The target is bacterial peptide deformylase, the enzyme that removes the formyl group from newly made proteins. Its site consists mainly of strands and neighbouring loops, where a tryptophan lies near two aspartates and an arginine.

Target sequence: MAILPICKYPDPVLAEKCAEIDRVDDELRRLAQDMIDTMYDAPGVGLAAPQVGRAIRMVVVDTAEDDKRGTPMVLINPRVVAKRGQLVWDEACLSVPDYRADVVRASEVVVEAGDLEGNDLRIEAEGLTAVCLQHEIDHLDGVLFLDHISSLKRAMYRKRRLKQLRRDGQ

The binder is a nanobody (VHH), which starts as: QVQLQESGGGLVQAGGSLRLSCVASGRIGSIALGVWFRQAPGKERKFVAAITRSATNYAESVKGRFTISRDNAKNTVHLQMNSLKPEDTAVYYCHSGFEDSAGYYWGKGTQVTVSS

Folding the sequences together gives this model.
């Protein structure tokens, strides 16, 4: 099991539309476990495959309260099939350093996906879990939470991030 | 090092009111997100209300009866609960995130019991 490097904005892989997964093999199972370990080590409540450099449609999520954490969902080819309501939530992302912002999301979602054993999943979620699922599934379409805030705020962050990268690249 | 402590729970008759408070201690910035959840016996925690920098959000079952607010000077999130019903009986948990912090934190919960 390995802790994988997390790709940071503006890494191009974060903007890619990820490929469907056709088959679950042992390589994919190893990647899923490494993603789980990386999520917990960070720490985070979710992680998408492009965040670890793999442009494929897999996410891992664990939004359980403290003592019930440790049973993550692994979602293969997830898609939001229904949305209802709205909420405003404070979001941060492992791939967007030093930034958090209010984002508007659906307050309830239904997600359909596969699991690592080939079963079909239907997940009805609200609150934090609904936010997390929308956030992680967005990654699979090359969408960051930055794409949901005002263009001014996004441009200000991009300038600051690019300046930081130039300093560090020296 | 950050701790959340809920207070204000107790026993109340149906139709009554309670005010819950969640006080944060430790080295923290202003409240970025304050959330109340509740958990009835044998059930999963359910969302009740949230307050962010710019908005409030409520579960449909409490809309119009509950009001979430915050006091940044005291690092406190409040839940005013009016017109209480027996189905509001639960342990109420606060869940908060702060400016200048990466984490989210849970309180230990406060019992609310609404008798008929």

Numbering runs sequentially along each chain and follows no antibody scheme. All structures and outcomes here are computed, and none is confirmed by experiment. Each mutant is made from the best design so far, called the parent sequence.

## Mutant 1: positions 50, 53 and 98

The binder takes valine in place of Ala50 and asparagine in place of Arg53 in CDR2, and leucine in place of Phe98 in CDR3. Ala50 rests on target Trp89, Arg53 forms salt bridges with target Asp90 and Asp102, and Phe98 grazes target Arg100. Were the binder to take on these edits, the predicted result would be a loss of binding.

The mutant cannot be placed reliably, and the parent sequence stays. Removing a positive charge beside two aspartates is a plausible cause, though no edit is isolated.

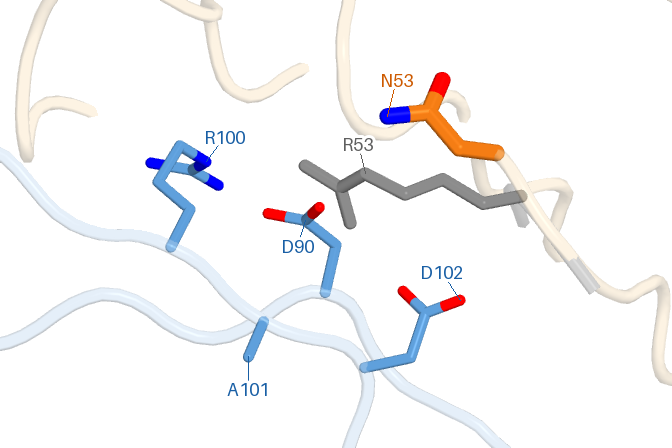
Asparagine in place of Arg53, with the old side chain gray, the new one orange, and target Asp90, Arg100, Ala101 and Asp102 blue. The close-ups each come from a single predicted structure, whose polar contacts are dashed; only those that persist from model to model count as bonds in the text.

## Mutant 2: positions 33 and 98

The edits are phenylalanine in place of Leu33 in CDR1 and methionine in place of Phe98. Leu33 lies against target Trp89 and Asp90, while Phe98 is peripheral. Judged against the parent sequence, the pair confers about the same predicted binding.

Phe33 touches Asp90 but leaves Trp89, and Met98 only brushes target Arg100. Binder Tyr104 loses hydrogen bonds to Arg100 and the Asp90 backbone, so the rings at 33 and 104 may compete for room. The edits are not kept.

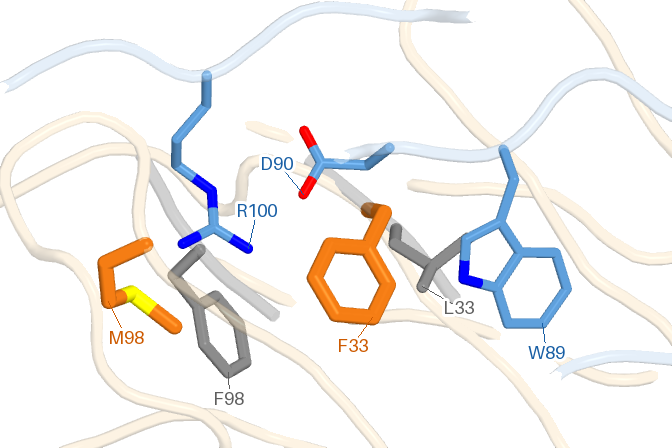
Phenylalanine in place of Leu33 and methionine in place of Phe98, with target Trp89, Asp90 and Arg100.

## Mutant 3: positions 35, 54 and 101

This mutant has threonine in place of both Val35 (CDR1) and Ser54 (CDR2), and glycine in place of Ser101 (CDR3). Val35 sits on target Trp89, Ser54 hydrogen-bonds to target Asp102, and the Ser101 backbone bonds to target Arg100. After these edits, the computed affinity is lower.

No dependable pose emerges, and the edits are dropped. A hydroxyl against the tryptophan, crowding at 54 or a looser CDR3 could each contribute.

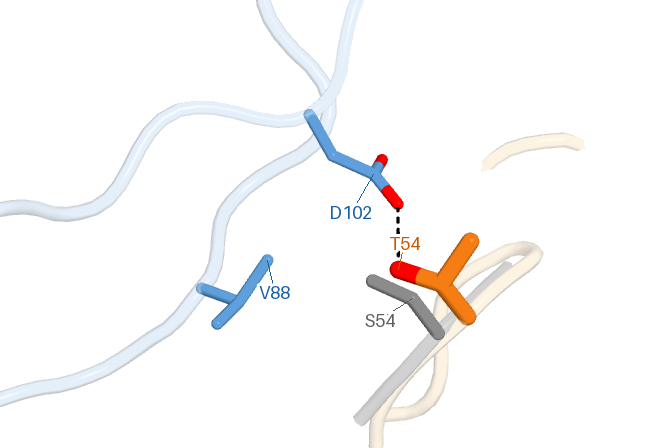
Threonine in place of Ser54, with target Val88 and Asp102.

## Mutant 4: positions 29, 33 and 104

CDR1 takes serine in place of Gly29 and phenylalanine in place of Leu33, and CDR3 takes asparagine in place of Tyr104. Gly29 has no lasting contact, Leu33 touches target Trp89 and Asp90, and Tyr104 hydrogen-bonds to target Asp90 and Arg100. I'd call this set a winner for predicted binding, by a wide margin.

Phe33 now lies against both Asp90 and Arg100, and Asn104 bonds to Arg100. Binder Arg53 gains contact with target Ala101, while framework Arg45 loses its salt bridge to target Glu65. Comparison with mutant 2 suggests that a smaller residue at 104 lets the phenyl ring reach the arginine, although Ser29 may also matter. This becomes the parent sequence.

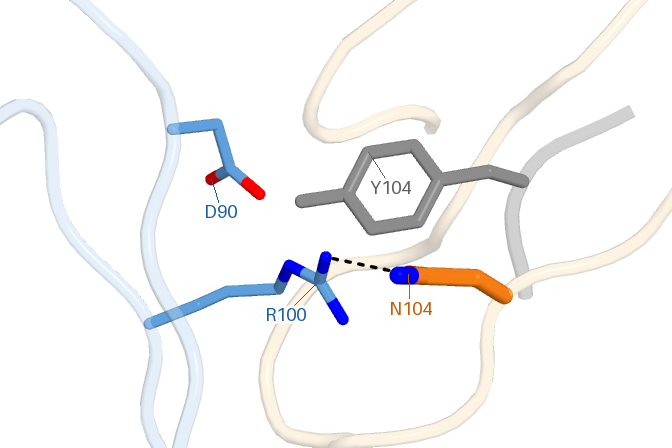
Asparagine in place of Tyr104, with target Asp90 and Arg100.

## Mutant 5: positions 98 and 103

CDR3 takes methionine in place of Phe98 and lysine in place of Gly103. Both old residues only skim target Arg100. Carrying these edits, the binder is expected to attach more firmly.

The new residues touch Arg100 just as lightly, so the contacts do not explain the gain. Both edits join the parent sequence.

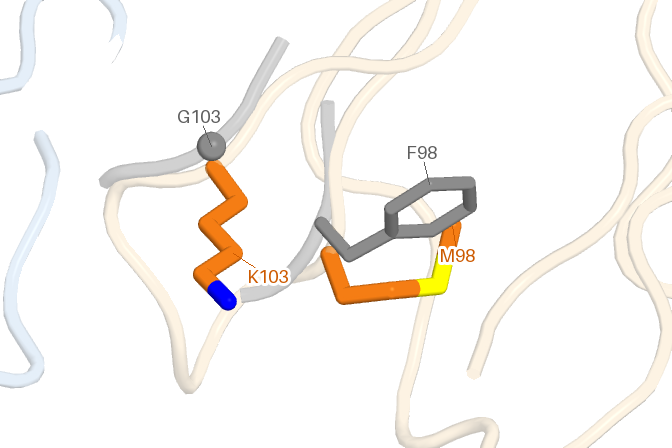
Lysine in place of Gly103 and methionine in place of Phe98, with no target residue near enough to draw.

## Mutant 6: position 33

The single edit is leucine in place of Phe33, whose ring rests on target Asp90 and Arg100. Were the binder to take it on, the modelled result would be a large loss of binding.

Leu33 touches Asp90 and regains target Trp89 but misses Arg100, and binder Arg53 no longer presses on target Ala101 and Asp102. With Asn104 present, a flat ring probably suits the arginine's planar charged group and helps seat Arg53. Phe33 stays.

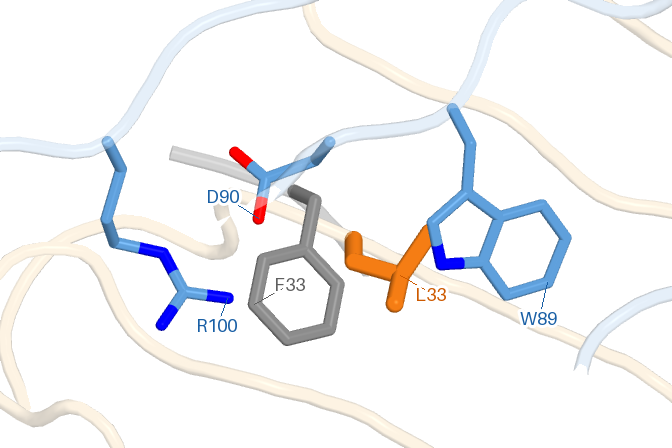
Leucine in place of Phe33, with target Trp89, Asp90 and Arg100.

## Mutant 7: position 32

CDR1 takes tyrosine in place of Ala32, which sits against target Arg100. Judged against the parent sequence, this edit confers greatly diminished predicted binding.

The model finds no convincing placement. A space that fits a methyl group probably cannot hold a phenol ring, and Ala32 is retained.

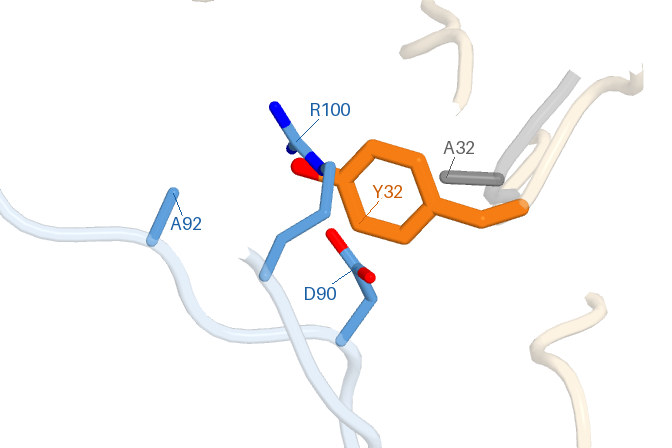
Tyrosine in place of Ala32, laid onto the parent's pose, with target Asp90, Ala92 and Arg100.

## Mutant 8: positions 33 and 53

The edits are lysine in place of Phe33 and tyrosine in place of Arg53. Phe33 covers target Asp90 and Arg100, and Arg53 pairs with target Asp90 and Asp102. After these edits, the expected affinity is far lower.

The bound arrangement is uncertain. Lysine may be repelled by Arg100, and tyrosine cannot form salt bridges, so either could be responsible. Neither is kept.

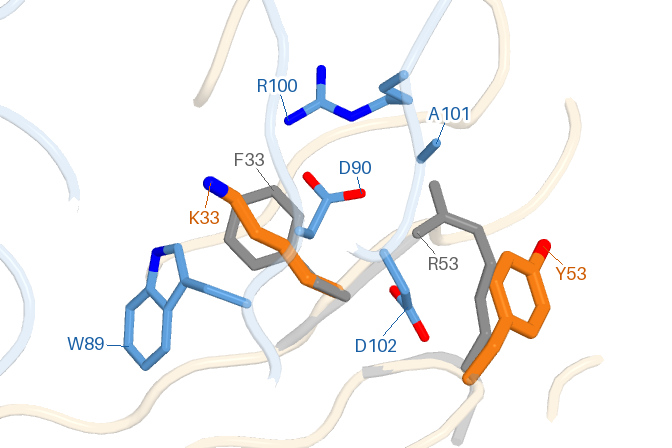
Tyrosine in place of Arg53 and lysine in place of Phe33, laid onto the parent's pose, with target Trp89, Asp90, Arg100 and Asp102.

## Mutant 9: positions 33 and 50

This mutant has histidine in place of Phe33, which contacts target Asp90 and Arg100, and valine in place of Ala50, which contacts target Trp89. I'd call the pair a loser for predicted binding.

His33 touches and hydrogen-bonds to Asp90 but leaves Arg100, while Val50 stays on Trp89. Binder Phe37, Phe47 and Asn57 pick up target Leu128, Gly127 and Leu87, respectively. As in mutant 6, losing the Arg100 contact may be the cost, though the bulkier valine could also shift the binder. The parent sequence stands.

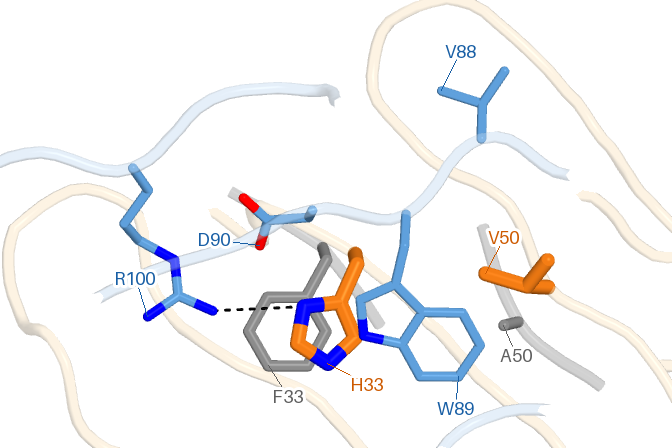
Histidine in place of Phe33 and valine in place of Ala50, with target Val88, Trp89, Asp90 and Arg100.

## Mutant 10: positions 53, 101 and 102

The binder takes proline in place of Arg53, threonine in place of Ser101 and phenylalanine in place of Ala102. Arg53 bridges the two target aspartates. In CDR3, the Ser101 backbone bonds to target Arg100, and Ala102 grazes target Ala92, Cys93 and Arg100. Carrying these edits, the binder is predicted to attach much less firmly.

There is no trustworthy pose, and all three are discarded. Proline removes both a charge and a backbone hydrogen-bond donor, and the larger CDR3 residues may crowd the target loop, but these effects cannot be separated.

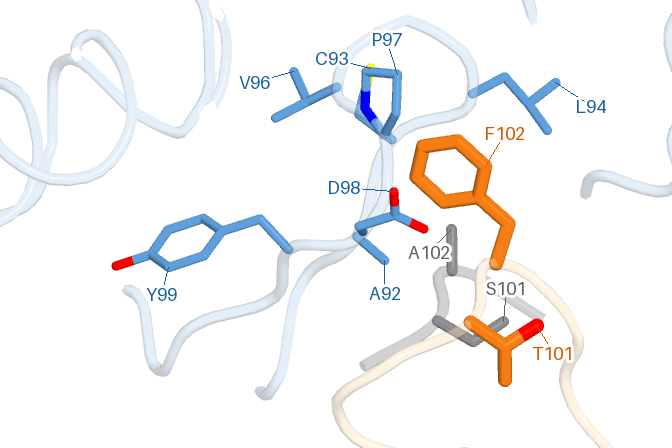
Phenylalanine in place of Ala102 and threonine in place of Ser101, laid onto the parent's pose, with target residues including Ala92, Cys93 and Val96.

## Mutant 11: position 99

CDR3 takes isoleucine in place of Glu99, which only just reaches target Arg100. Were the binder to adopt this edit, the computed result would be weaker binding.

Ile99 is equally marginal, but CDR2 contacts change. Binder Thr52 gains target Asp90, and Arg53 bonds to the Arg100 backbone while losing its close fit against target Ala101 and Asp102. The glutamate may help by offsetting the charge of these neighbouring arginines, and it stays.

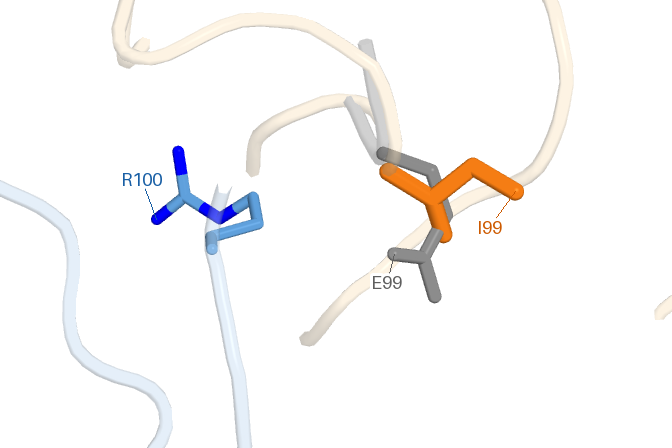
Isoleucine in place of Glu99, with target Arg100.

## Mutant 12: positions 33, 103 and 104

The edits are leucine in place of Phe33, glycine in place of Lys103 and tyrosine in place of Asn104. Phe33 lies on target Asp90 and Arg100, Lys103 brushes Arg100, and Asn104 hydrogen-bonds to it. After these edits, the modelled affinity is much lower.

No pose is well supported. Mutant 6 suggests that losing Phe33 accounts for much of the drop, leaving the share of the other edits unknown. The parent sequence is unchanged.

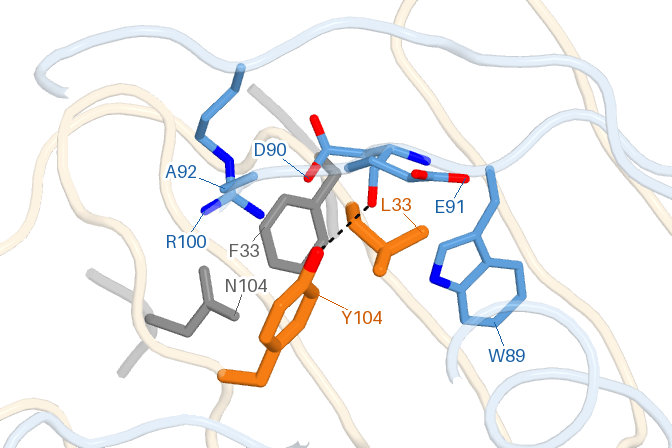
Tyrosine in place of Asn104 and leucine in place of Phe33, with target Trp89 through Ala92 and Arg100.

## Mutant 13: position 53

The edit is lysine in place of Arg53, which pairs with target Asp90 and Asp102 and leans on target Ala101. I'd call this edit a loser for computed binding.

Lys53 keeps the backbone hydrogen bond to Asp102 but forms neither salt bridge, while binder Thr52 gains contact with Asp90. Charge alone seems insufficient, probably because arginine's broad guanidinium group can span two carboxylates. Arg53 remains.

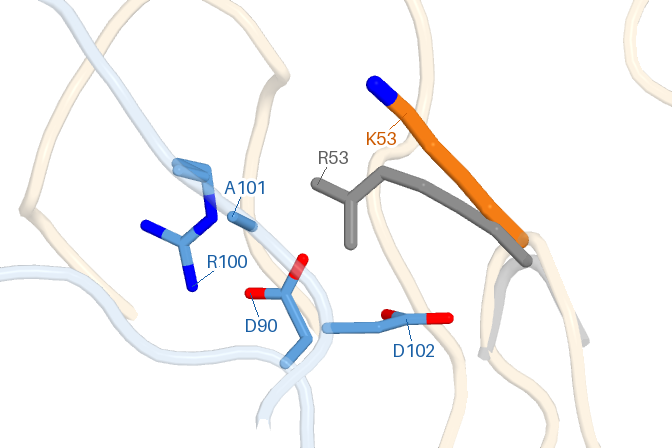
Lysine in place of Arg53, with target Asp90, Arg100, Ala101 and Asp102.

## Mutant 14: positions 33, 52 and 55

This mutant has tryptophan in place of Phe33 and, in CDR2, tyrosine in place of Thr52 and phenylalanine in place of Ala55. Phe33 meets target Asp90 and Arg100, Thr52 touches target Trp89 and bonds to target Asp102, and Ala55 rests on target Val88. Carrying these edits, the binder is expected to hold far less firmly.

The complex cannot be modelled with confidence. Three enlarged side chains probably overfill a close-fitting surface, and none is carried forward.

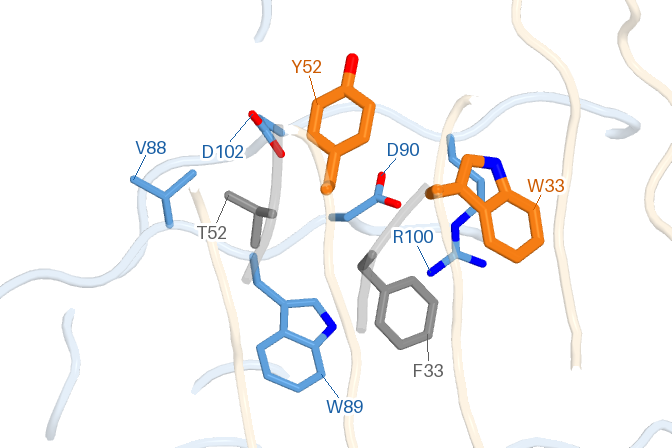
Tyrosine in place of Thr52 and tryptophan in place of Phe33, with target Val88, Trp89, Asp90, Arg100 and Asp102.

## Mutant 15: position 102

CDR3 takes asparagine in place of Ala102, which lightly touches target Ala92, Cys93 and Arg100. Were the binder to take on this edit, the predicted result would be an improvement in binding.

Asn102 hydrogen-bonds to the backbone of target Cys93 and Val96. Binder Asp100 gains a salt bridge to target Arg160, and the backbone of binder Lys103 bonds to target Arg100. The small amide likely fastens CDR3 to the target loop and positions its neighbours. The edit is kept.

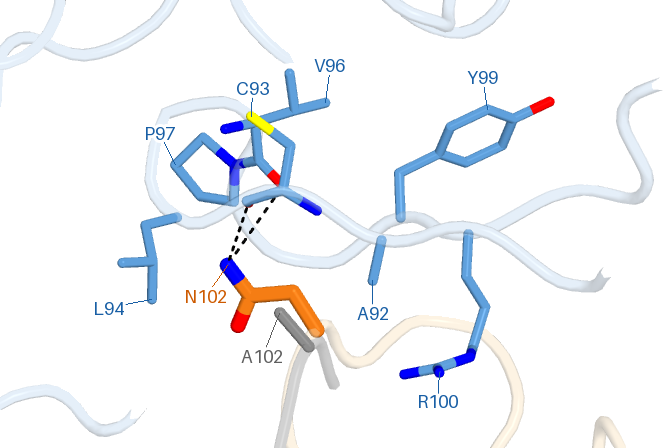
Asparagine in place of Ala102, with target residues including Cys93, Val96 and Arg100.

## What the target wants

Mutant 15 is the best design, with a confidently modelled interface and far better predicted binding than the start. It carries Ser29, Phe33, Met98, Asn102, Lys103 and Asn104.

Final sequence: QVQLQESGGGLVQAGGSLRLSCVASGRISSIAFGVWFRQAPGKERKFVAAITRSATNYAESVKGRFTISRDNAKNTVHLQMNSLKPEDTAVYYCHSGMEDSNKNYWGKGTQVTVSS

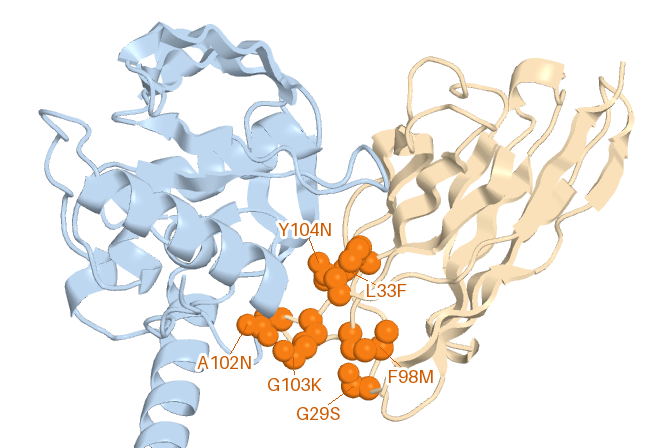
The whole final complex, with the target pale blue, the binder pale orange and side chains that differ from the start as orange spheres.

The predictions favor a binder built around target Asp90, Arg100 and Asp102. Arginine at binder position 53 spans the aspartates, and phenylalanine at 33 lies against Asp90 and Arg100, apparently helped by a compact asparagine at 104. In CDR3, they favor glutamate at 99 and an asparagine at 102 that bonds to the target's loop backbone. Ser29, Met98 and Lys103 arrive in favorable sets, but their individual value is unresolved.

Small binder residues complete the surface: Ala32 on target Arg100, Val35, Ala50 and Thr52 on target Trp89, Ser54 at target Asp102, and Ala55 on target Val88. The predictions argue against a bulky residue at 32, several large aromatics added together, leucine at 33 beside Asn104, isoleucine at 99, and replacing Arg53, even with lysine.